# A nanobody against a Flavobacteriales thioredoxin domain protein

The target was a thioredoxin domain-containing protein from a Flavobacteriales bacterium, possibly one domain of a longer chain. The binding site spanned a loop, its flanking strands and a nearby helix, and mixed acidic with hydrophobic side chains. All structures and effects described here were predicted by computer and judged at the interface, not measured.

Target sequence: MNDRKTHPKLNYINIFLVTLHMGLPIITKIENRKQFQQYLETNPGVFVVKFGAPWCAPCKVIEDKVHDYFDAMPDNVQCANINIDECLDVYGFLKTKKMIKGIPALLAYFQGNEHYIPDEFIDGTKDEDLKHFFTAVLEEAQG

Starting nanobody: DVQLVESGGGLVQPGGSLRLSCAASESKISKFTLAWYRQGPGEQRELVAVINKKGITDYADSVKGRFTISRDNAKNMVYLLMSNLRPEDTAVYYCNRGKITPWGQGTQVTVSS

The two are predicted to dock like this:
Amino acid sequence: MNDRKTHPKLNYINIFLVTLHMGLPIITKIENRKQFQQYLETNPGVFVVKFGAPWCAPCKVIEDKVHDYFDAMPDNVQCANINIDECLDVYGFLKTKKMIKGIPALLAYFQGNEHYIPDEFIDGTKDEDLKHFFTAVLEEAQG
Amino acid sequence: DVQLVESGGGLVQPGGSLRLSCAASESKISKFTLAWYRQGPGEQRELVAVINKKGITDYADSVKGRFTISRDNAKNMVYLLMSNLRPEDTAVYYCNRGKITPWGQGTQVTVSS
């Protein structure tokens, strides 16, 4: 009979892993600017939005890397991964305001910033830009 | 944490100008979006102007064309140049990093003939 619970180590590891990986669910749809505004107003620390599309070849270049960054974010970072074909109101507005030149694009809004001008933004696929962007997000989330 | 102190307010005639200053003393502001707000008597605080780290700006419609927000990161300062002032611009003006930094005392601007 080998039903001895050695689970104190497993329970500790599971609790530890759960607390490290219990980030917020990734938002995949923002219906309109009113809902976008609501995310800014309820921002738990940092609100991060990636704009892309399934037909966008440069978006595929960074897709896995951005997903890995999103998965590593703490629970006060709300991430969104948005297909522009399903987010015409918000994407169109931000493009008209020149906050987005094209896709892929990443915008970050720090808590308290309820204005459409983001605190951090990048477009393109450069690894150094991605690293700088997510470093700034983490510094704000931890600060 | 960022500590922000507003100054430069005063009494001015309609059509006049003032330059408000916002000094940060504890932390560098270079990485933040900063904004000016104002609150008139019996009114809610309203956003007046915003500037992000790259110098991109936006303004409330009521002040567009008359007010200019700017930043000097080397001096750790944000400014609001107010031109062609009107009595309805009378308010306490506040500088803030979004709405999460404690509000300072503000600086009173009074536009009266």
């Amino acid at each position: 009979m080998n039903d001895r619970k050695t689970h104190p180590k497993l329970n500790y590891i599971n609790i530890f892993l759960v607390t490290l990986h219990m980030g917020l669910p990734i938002i995949t749809k923002i219906e309109n600017r009113k809902q976008f505004q609501q995310y800014l107003e309820t921002n738990p620390g940092v609100f991060v939005v990636k704009f892309g599309a399934p037909w966008c070849a440069p978006c595929k270049v960074i897709e896995d890397k951005v997903h890995d960054y999103f998965d590593a974010m703490p629970d006060n970072v709300q991430c969104a991964n948005i297909n522009i074909d399903e987010c015409l109101d918000v994407y169109g507005f931000l493009k008209t305001k020149k906050m987005i030149k094209g896709i892929p694009a990443l915008l970050a809004y720090f808590q308290g910033n309820e204005h459409y001008i983001p605190d951090e933004f990048i477009d393109g696929t450069k690894d150094e830009d991605l690293k700088h962007f997510f470093t700034a997000v983490l510094e704000e989330a931890q600060g | 944490d960022v500590q922000l102190v507003e100054s430069g307010g005063g009494l001015v005639q309609p059509g006049g100008s003032l330059r408000l200053s916002c000094a940060a003393s504890e932390s560098k502001i270079s990485k933040f979006t900063l904004a000016w707000y104002r609150q008139g008597p019996g009114e809610q605080r309203e956003l007046v102007a915003v500037i992000n780290k790259k110098g991109i700006t936006d303004y409330a419609d009521s002040v567009k064309g008359r007010f200019t927000i700017s930043r000097d990161n080397a001096k750790n300062m944000v400014y609001l140049l107010m031109s062609n002032l009107r009595p309805e611009d009378t308010a306490v003006y506040y500088c803030n990093r979004g709405k999460i930094t404690p509000w300072g005392q503000g600086t009173q601007v009074t536009v009266s003939s």

Numbering runs sequentially along each chain, without an antibody scheme. Changes were always in the nanobody, and the residues they contacted belong to the target.

## CDR1 and CDR2 along the acidic face

The first design carried F32Y/T33V in CDR1. Phe32 only grazed Phe110, Asp119 and Glu140, while Thr33 hydrogen-bonded to Asp119. Predicted affinity rose, and this became the current lead. Tyr32 lay against Phe110 and Glu140 and hydrogen-bonded to the latter. Val33 kept the backbone bond to Asp119 and rested against Asn113. Closer packing probably outweighed the loss of Thr33's side-chain bond and of a bond from nanobody Asn52 to Pro118.

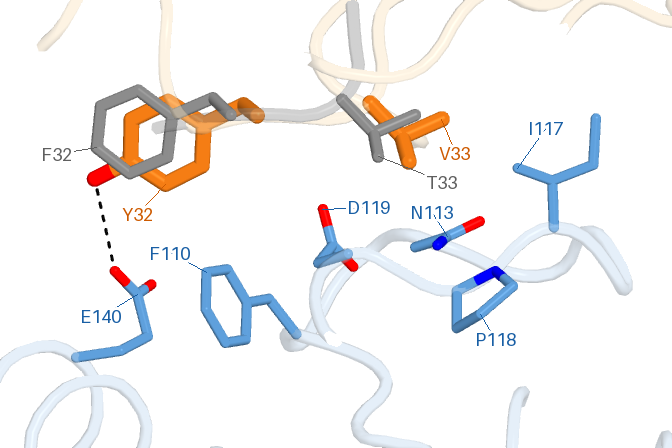
F32Y/T33V near Phe110, Asn113, Asp119 and Glu140, with old side chains gray, new ones orange and target residues blue. The close-ups each come from a single predicted structure, whose polar contacts are dashed; a bond that most other predictions lack is treated as absent in the text.

V50M/T57S altered CDR2, where Val50 rested on His115 and Thr57 brushed Ile117. The modelled interaction got weaker. Met50 reached both His115 and Ile117, Ser57 stayed marginal, and the Asn52 bond returned, so the contacts do not explain the decline.

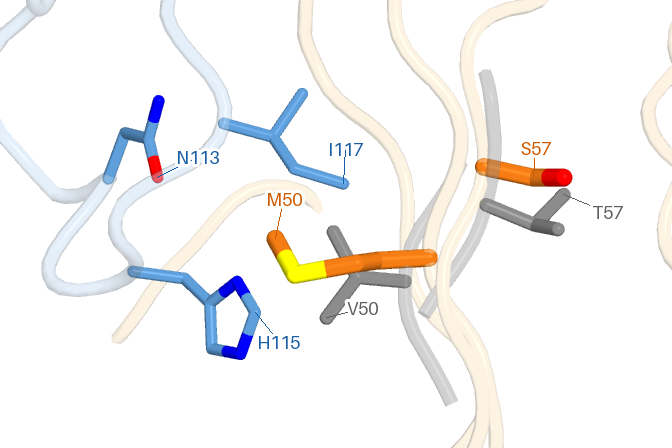
V50M/T57S beside target Asn113, His115 and Ile117.

K31H/V50N replaced Lys31, which formed a salt bridge with Glu140, and Val50, the neighbor of His115. The design came out far behind in the prediction, with no reliable pose. Histidine is mostly uncharged and asparagine is polar, so both the bridge and the hydrophobic contact may have suffered.

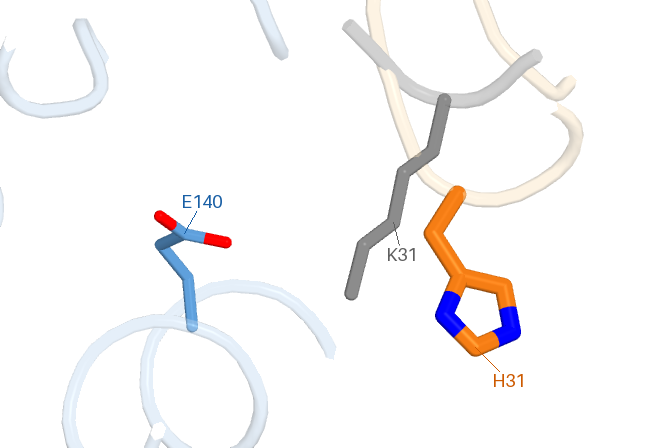
K31H and target Glu140.

K31R/K54Y changed the same bridging lysine and CDR2's Lys54, which leaned on Phe121. The pair was predicted to strengthen binding and was carried forward. Arg31 bridged both Glu139 and Glu140, as its broad guanidinium group allows. Tyr54 lay against Glu120 and Phe121 and hydrogen-bonded to Glu120, and the Asn52 bond to Pro118 returned. Either change could account for the gain.

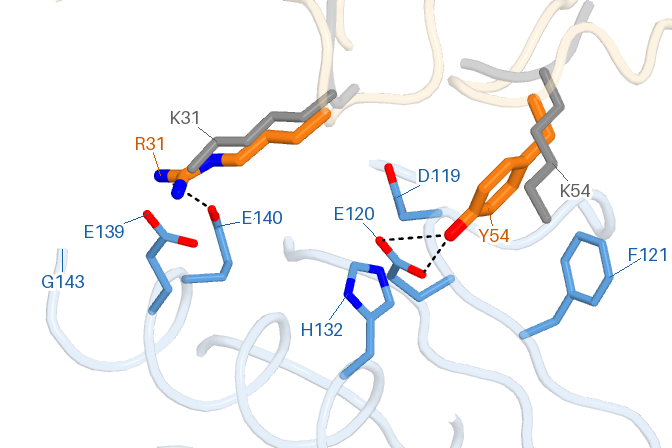
K31R/K54Y with target Glu120, Phe121, Glu139 and Glu140.

## Around His115, Tyr116 and Ile117

In D58L/G98I, CDR2's Asp58 had nestled against His115 and Tyr116, hydrogen-bonding to both, and CDR3's Gly98 had skimmed Gly112. Predicted affinity fell sharply, and no dependable pose emerged. Leucine's side chain cannot make those bonds, and isoleucine may have crowded CDR3.

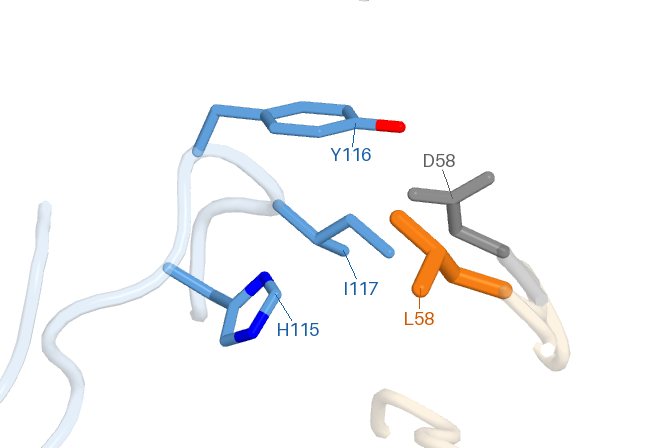
D58L beside target His115, Tyr116 and Ile117.

Y32R/N52M/I56F/G98H touched all three CDRs. Tyr32 had met Phe110 and Glu140, and Gly98 lay near Gly112. Asn52 had contacted Ile117 and the Pro118 backbone, and Ile56 sat against target Met99, Ile117 and Phe121. The modelled interaction got much weaker. Without a trustworthy pose, the cause could not be assigned.

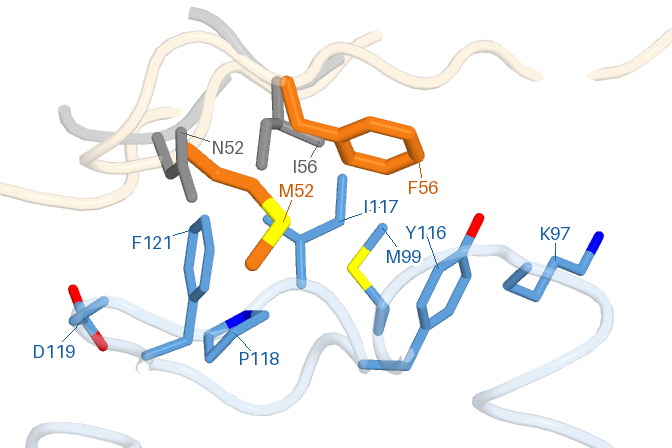
N52M/I56F laid onto the earlier design's pose, near target Met99, Ile117, Pro118 and Phe121.

Y32F/I56H removed the hydroxyl that bonded to Glu140 and replaced the isoleucine on that Met99, Ile117 and Phe121 patch. Predicted affinity was about level, so the current lead stayed. Phe32 kept only Phe110, while His56 retained all three neighbors. Tyr32's hydrogen bond therefore seemed dispensable.

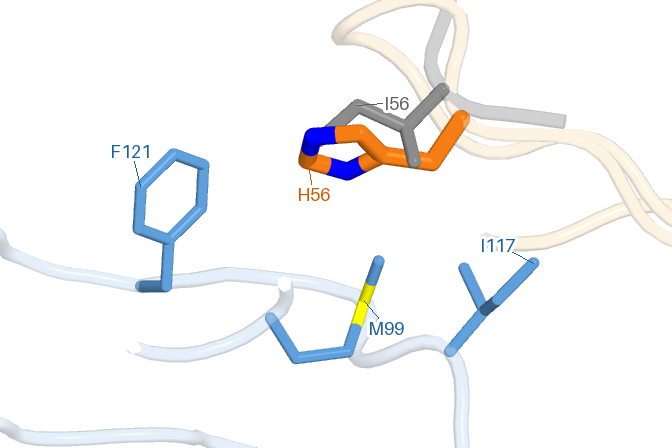
I56H against target Met99, Ile117 and Phe121.

## The flanks of Asp119

Y32D/V33I exchanged the ring on Phe110 and enlarged Val33, which by now touched Asn113, Ile117 and Asp119. This was predicted to weaken binding greatly. Asp32 made no stable contact, and Ile33 kept its neighbors but lost the backbone bond to Asp119. A carboxylate probably fitted poorly between Asp119 and Glu140.

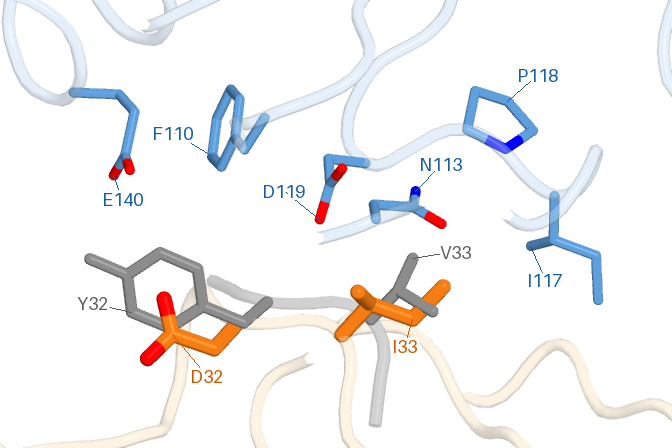
Y32D/V33I near target Phe110, Ile117, Asp119 and Glu140.

N52D/D58N swapped amide and acid between the residue bonded to the Pro118 backbone and the one bonded to His115 and Tyr116. The design fell far behind in the prediction and had no credible pose. Although shapes were preserved, aspartate cannot donate a side-chain hydrogen bond as asparagine does, and position 58 may have needed its charge.

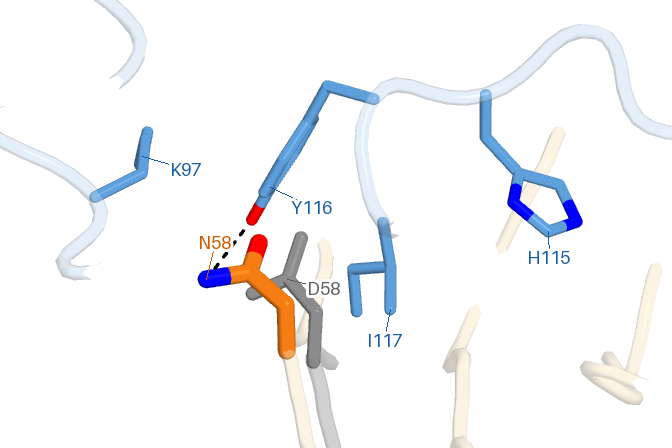
D58N beside target His115, Tyr116 and Ile117.

## The Gln111 loop and the surrounding glutamates

Y54D/R97Q/K99D/I100Q replaced Tyr54, on Glu120 and Phe121, along with three CDR3 residues. Of these, Arg97 bridged Glu140, Lys99 bridged Glu114, and Ile100 rested on Gln111. Predicted affinity dropped steeply. Gln100 still met Gln111, but Asp54 lost steady contact, Gln97 only grazed the loop, and Asp99 put a negative charge beside Glu114. Lost salt bridges and added repulsion were the likely causes.

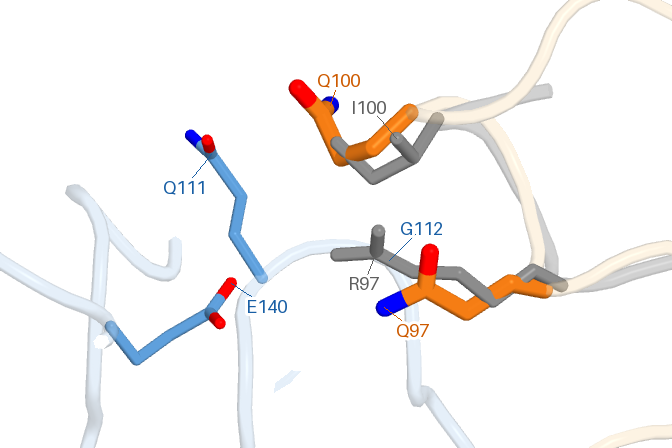
R97Q/I100Q with target Gln111, Gly112 and Glu140.

R31K/Y32I/T57Y/G98L changed Arg31, which bridged two glutamates, Tyr32 on Phe110, and the residues skimming Ile117 and Gly112. It was predicted to bind far more weakly. All four new side chains made only glancing contact, and nanobody Asp58 lost His115. CDR1 had apparently lost its hold on the helix.

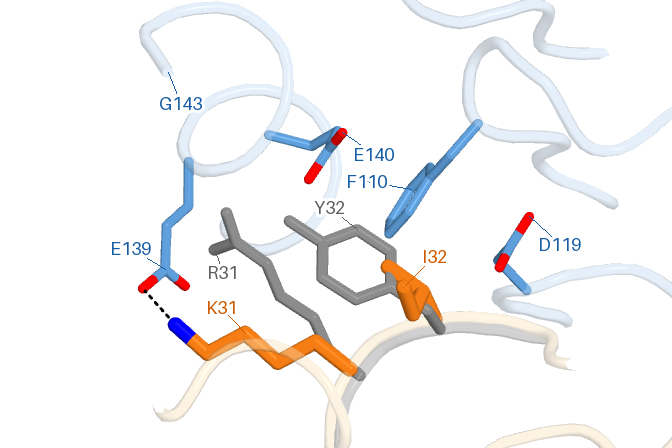
R31K/Y32I near target Phe110, Asp119, Glu139 and Glu140.

N52D/I100L altered the asparagine bonded to Pro118 and the isoleucine on Gln111. The modelled interaction weakened greatly. Leu100 kept Gln111 and Asp52 kept Ile117, but the Pro118 bond vanished and nanobody Ile56 left Ile117. Since earlier gains had survived losing that bond, extra negative charge on an acidic site was the likelier problem.

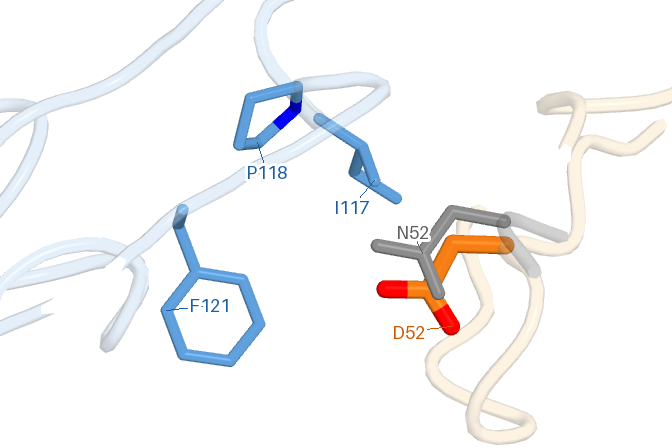
N52D with target Ile117, Pro118 and Phe121.

## The patch at Phe121

R31N/Y54V/I56L/K99H replaced the residues bridging Glu139, Glu140 and Glu114, plus Tyr54 and Ile56, which both touched Phe121. This design came out behind in the prediction. Asn31 formed no bridge, and His99 offered Glu114 a hydrogen bond instead of one. Val54 kept only Phe121, and Leu56 only target Met99. Weaker charge pairing probably contributed.

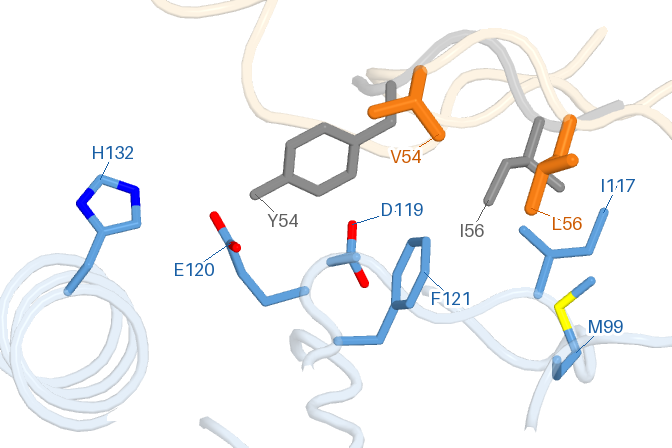
Y54V/I56L near target Met99, Ile117, Glu120 and Phe121.

Y54F/I56L revisited the tyrosine bonded to Glu120 and the isoleucine on the hydrophobic patch. Predicted affinity hardly moved, and the current lead was kept. Phe54 still lay on Glu120 and Phe121, while Leu56 again touched only Met99. Neither the hydroxyl nor the exact shape at 56 looked essential, which pointed to the other changes in the preceding design.

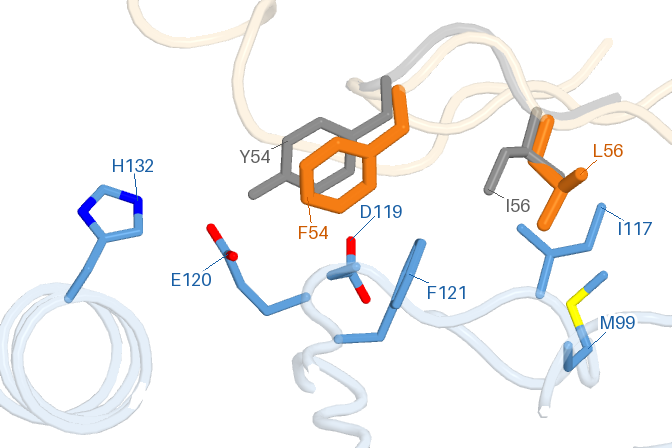
Y54F/I56L near target Met99, Ile117, Glu120 and Phe121.

## CDR3 and its partners across the site

L34M/N52S/I100N/T101L changed Asn52, at Ile117 and Pro118, and Ile100, on Gln111. Leu34 in CDR1 and Thr101 in CDR3 had no steady partners. The design was predicted to bind more tightly and became the current lead. Asn100 hydrogen-bonded to the Gln111 backbone, and nanobody Lys99 gained a backbone bond with Gly112. Ser52 made only faint contact, Met34 and Leu101 made no steady ones, and positions 54 and 56 lost some packing. Better pairing of CDR3 with the target loop plausibly explained the gain, though no change was tested alone.

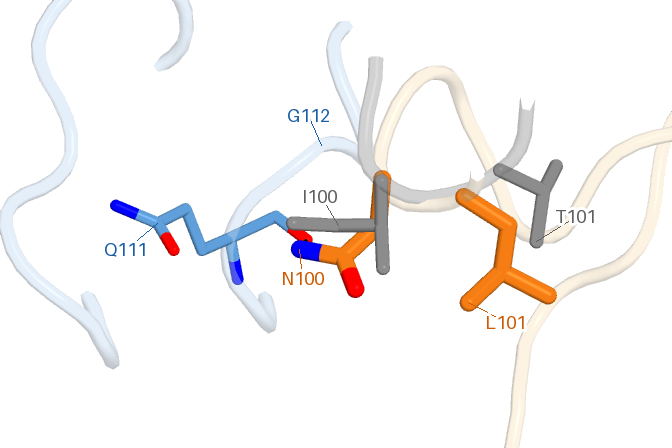
I100N/T101L beside target Gln111 and Gly112.

R31K/V33R/D58Y/N100Q replaced the partners of Glu139 and Glu140, of Asp119, of His115 and Tyr116, and of Gln111, respectively. Predicted affinity plunged, leaving no reliable pose. Arginine may have been too large at 33, and tyrosine removed the carboxylate at 58.

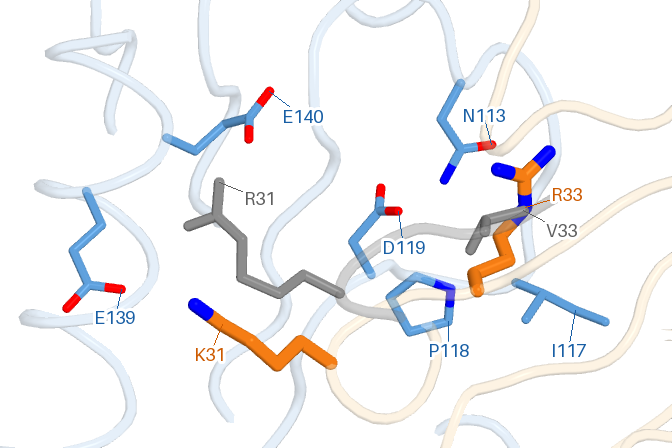
R31K/V33R with target Asn113, Asp119, Glu139 and Glu140.

R31K/Y54R/N100G/L101G changed the doubly bridging Arg31, Tyr54 at Glu120 and Phe121, Asn100 at Gln111, and the partnerless Leu101. The modelled interaction became much weaker. Lys31 bridged only Glu140, Arg54 kept only Phe121, and Gly100 lost Gln111, while Gly101 remained out of contact. Besides these losses, the added glycines may have loosened CDR3.

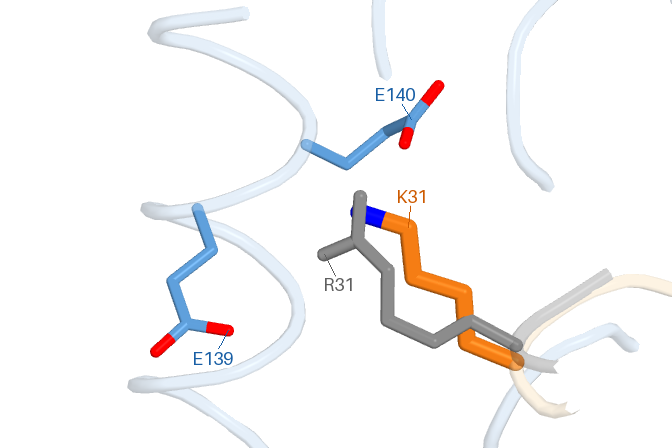
R31K with target Glu139 and Glu140.

## The whole interface

The best design combined F32Y/T33V, K31R/K54Y and L34M/N52S/I100N/T101L. It came out far ahead of the start in the prediction, with a confidently modelled interface.

Final nanobody: DVQLVESGGGLVQPGGSLRLSCAASESKISRYVMAWYRQGPGEQRELVAVISKYGITDYADSVKGRFTISRDNAKNMVYLLMSNLRPEDTAVYYCNRGKNLPWGQGTQVTVSS

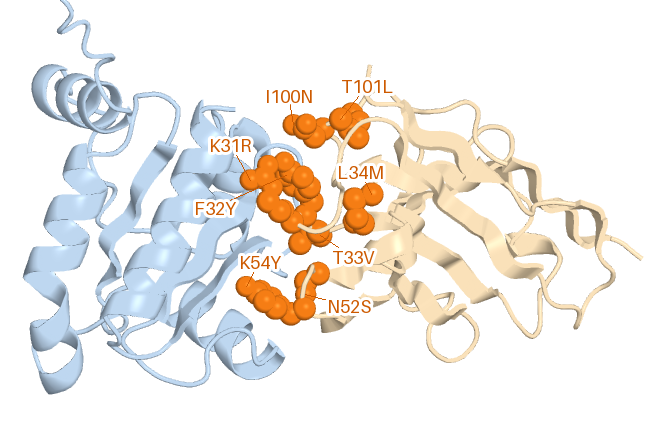
The final complex, with the target pale blue, the nanobody pale orange and side chains that differ from the start as orange spheres.

The predictions favored positive charges facing the target's glutamates: nanobody Arg31 at Glu139 and Glu140, Lys53 at Glu120, Arg97 at Glu140, and Lys99 at Glu114. They also favored aromatic rings at 32 and 54, against Phe110 and Phe121, with the hydroxyls optional. Compact valines suited 33 and 50, while 56 tolerated isoleucine, leucine or histidine. Asp58 held His115 and Tyr116, and Asn100 engaged the Gln111 backbone.

The predictions disfavored new acids at 32, 52, 54 or 99, bulk in place of Gly98, and any tested replacement of Asp58. Because changes always came in groups, these preferences are inferences about combinations, and actual binding remains untested.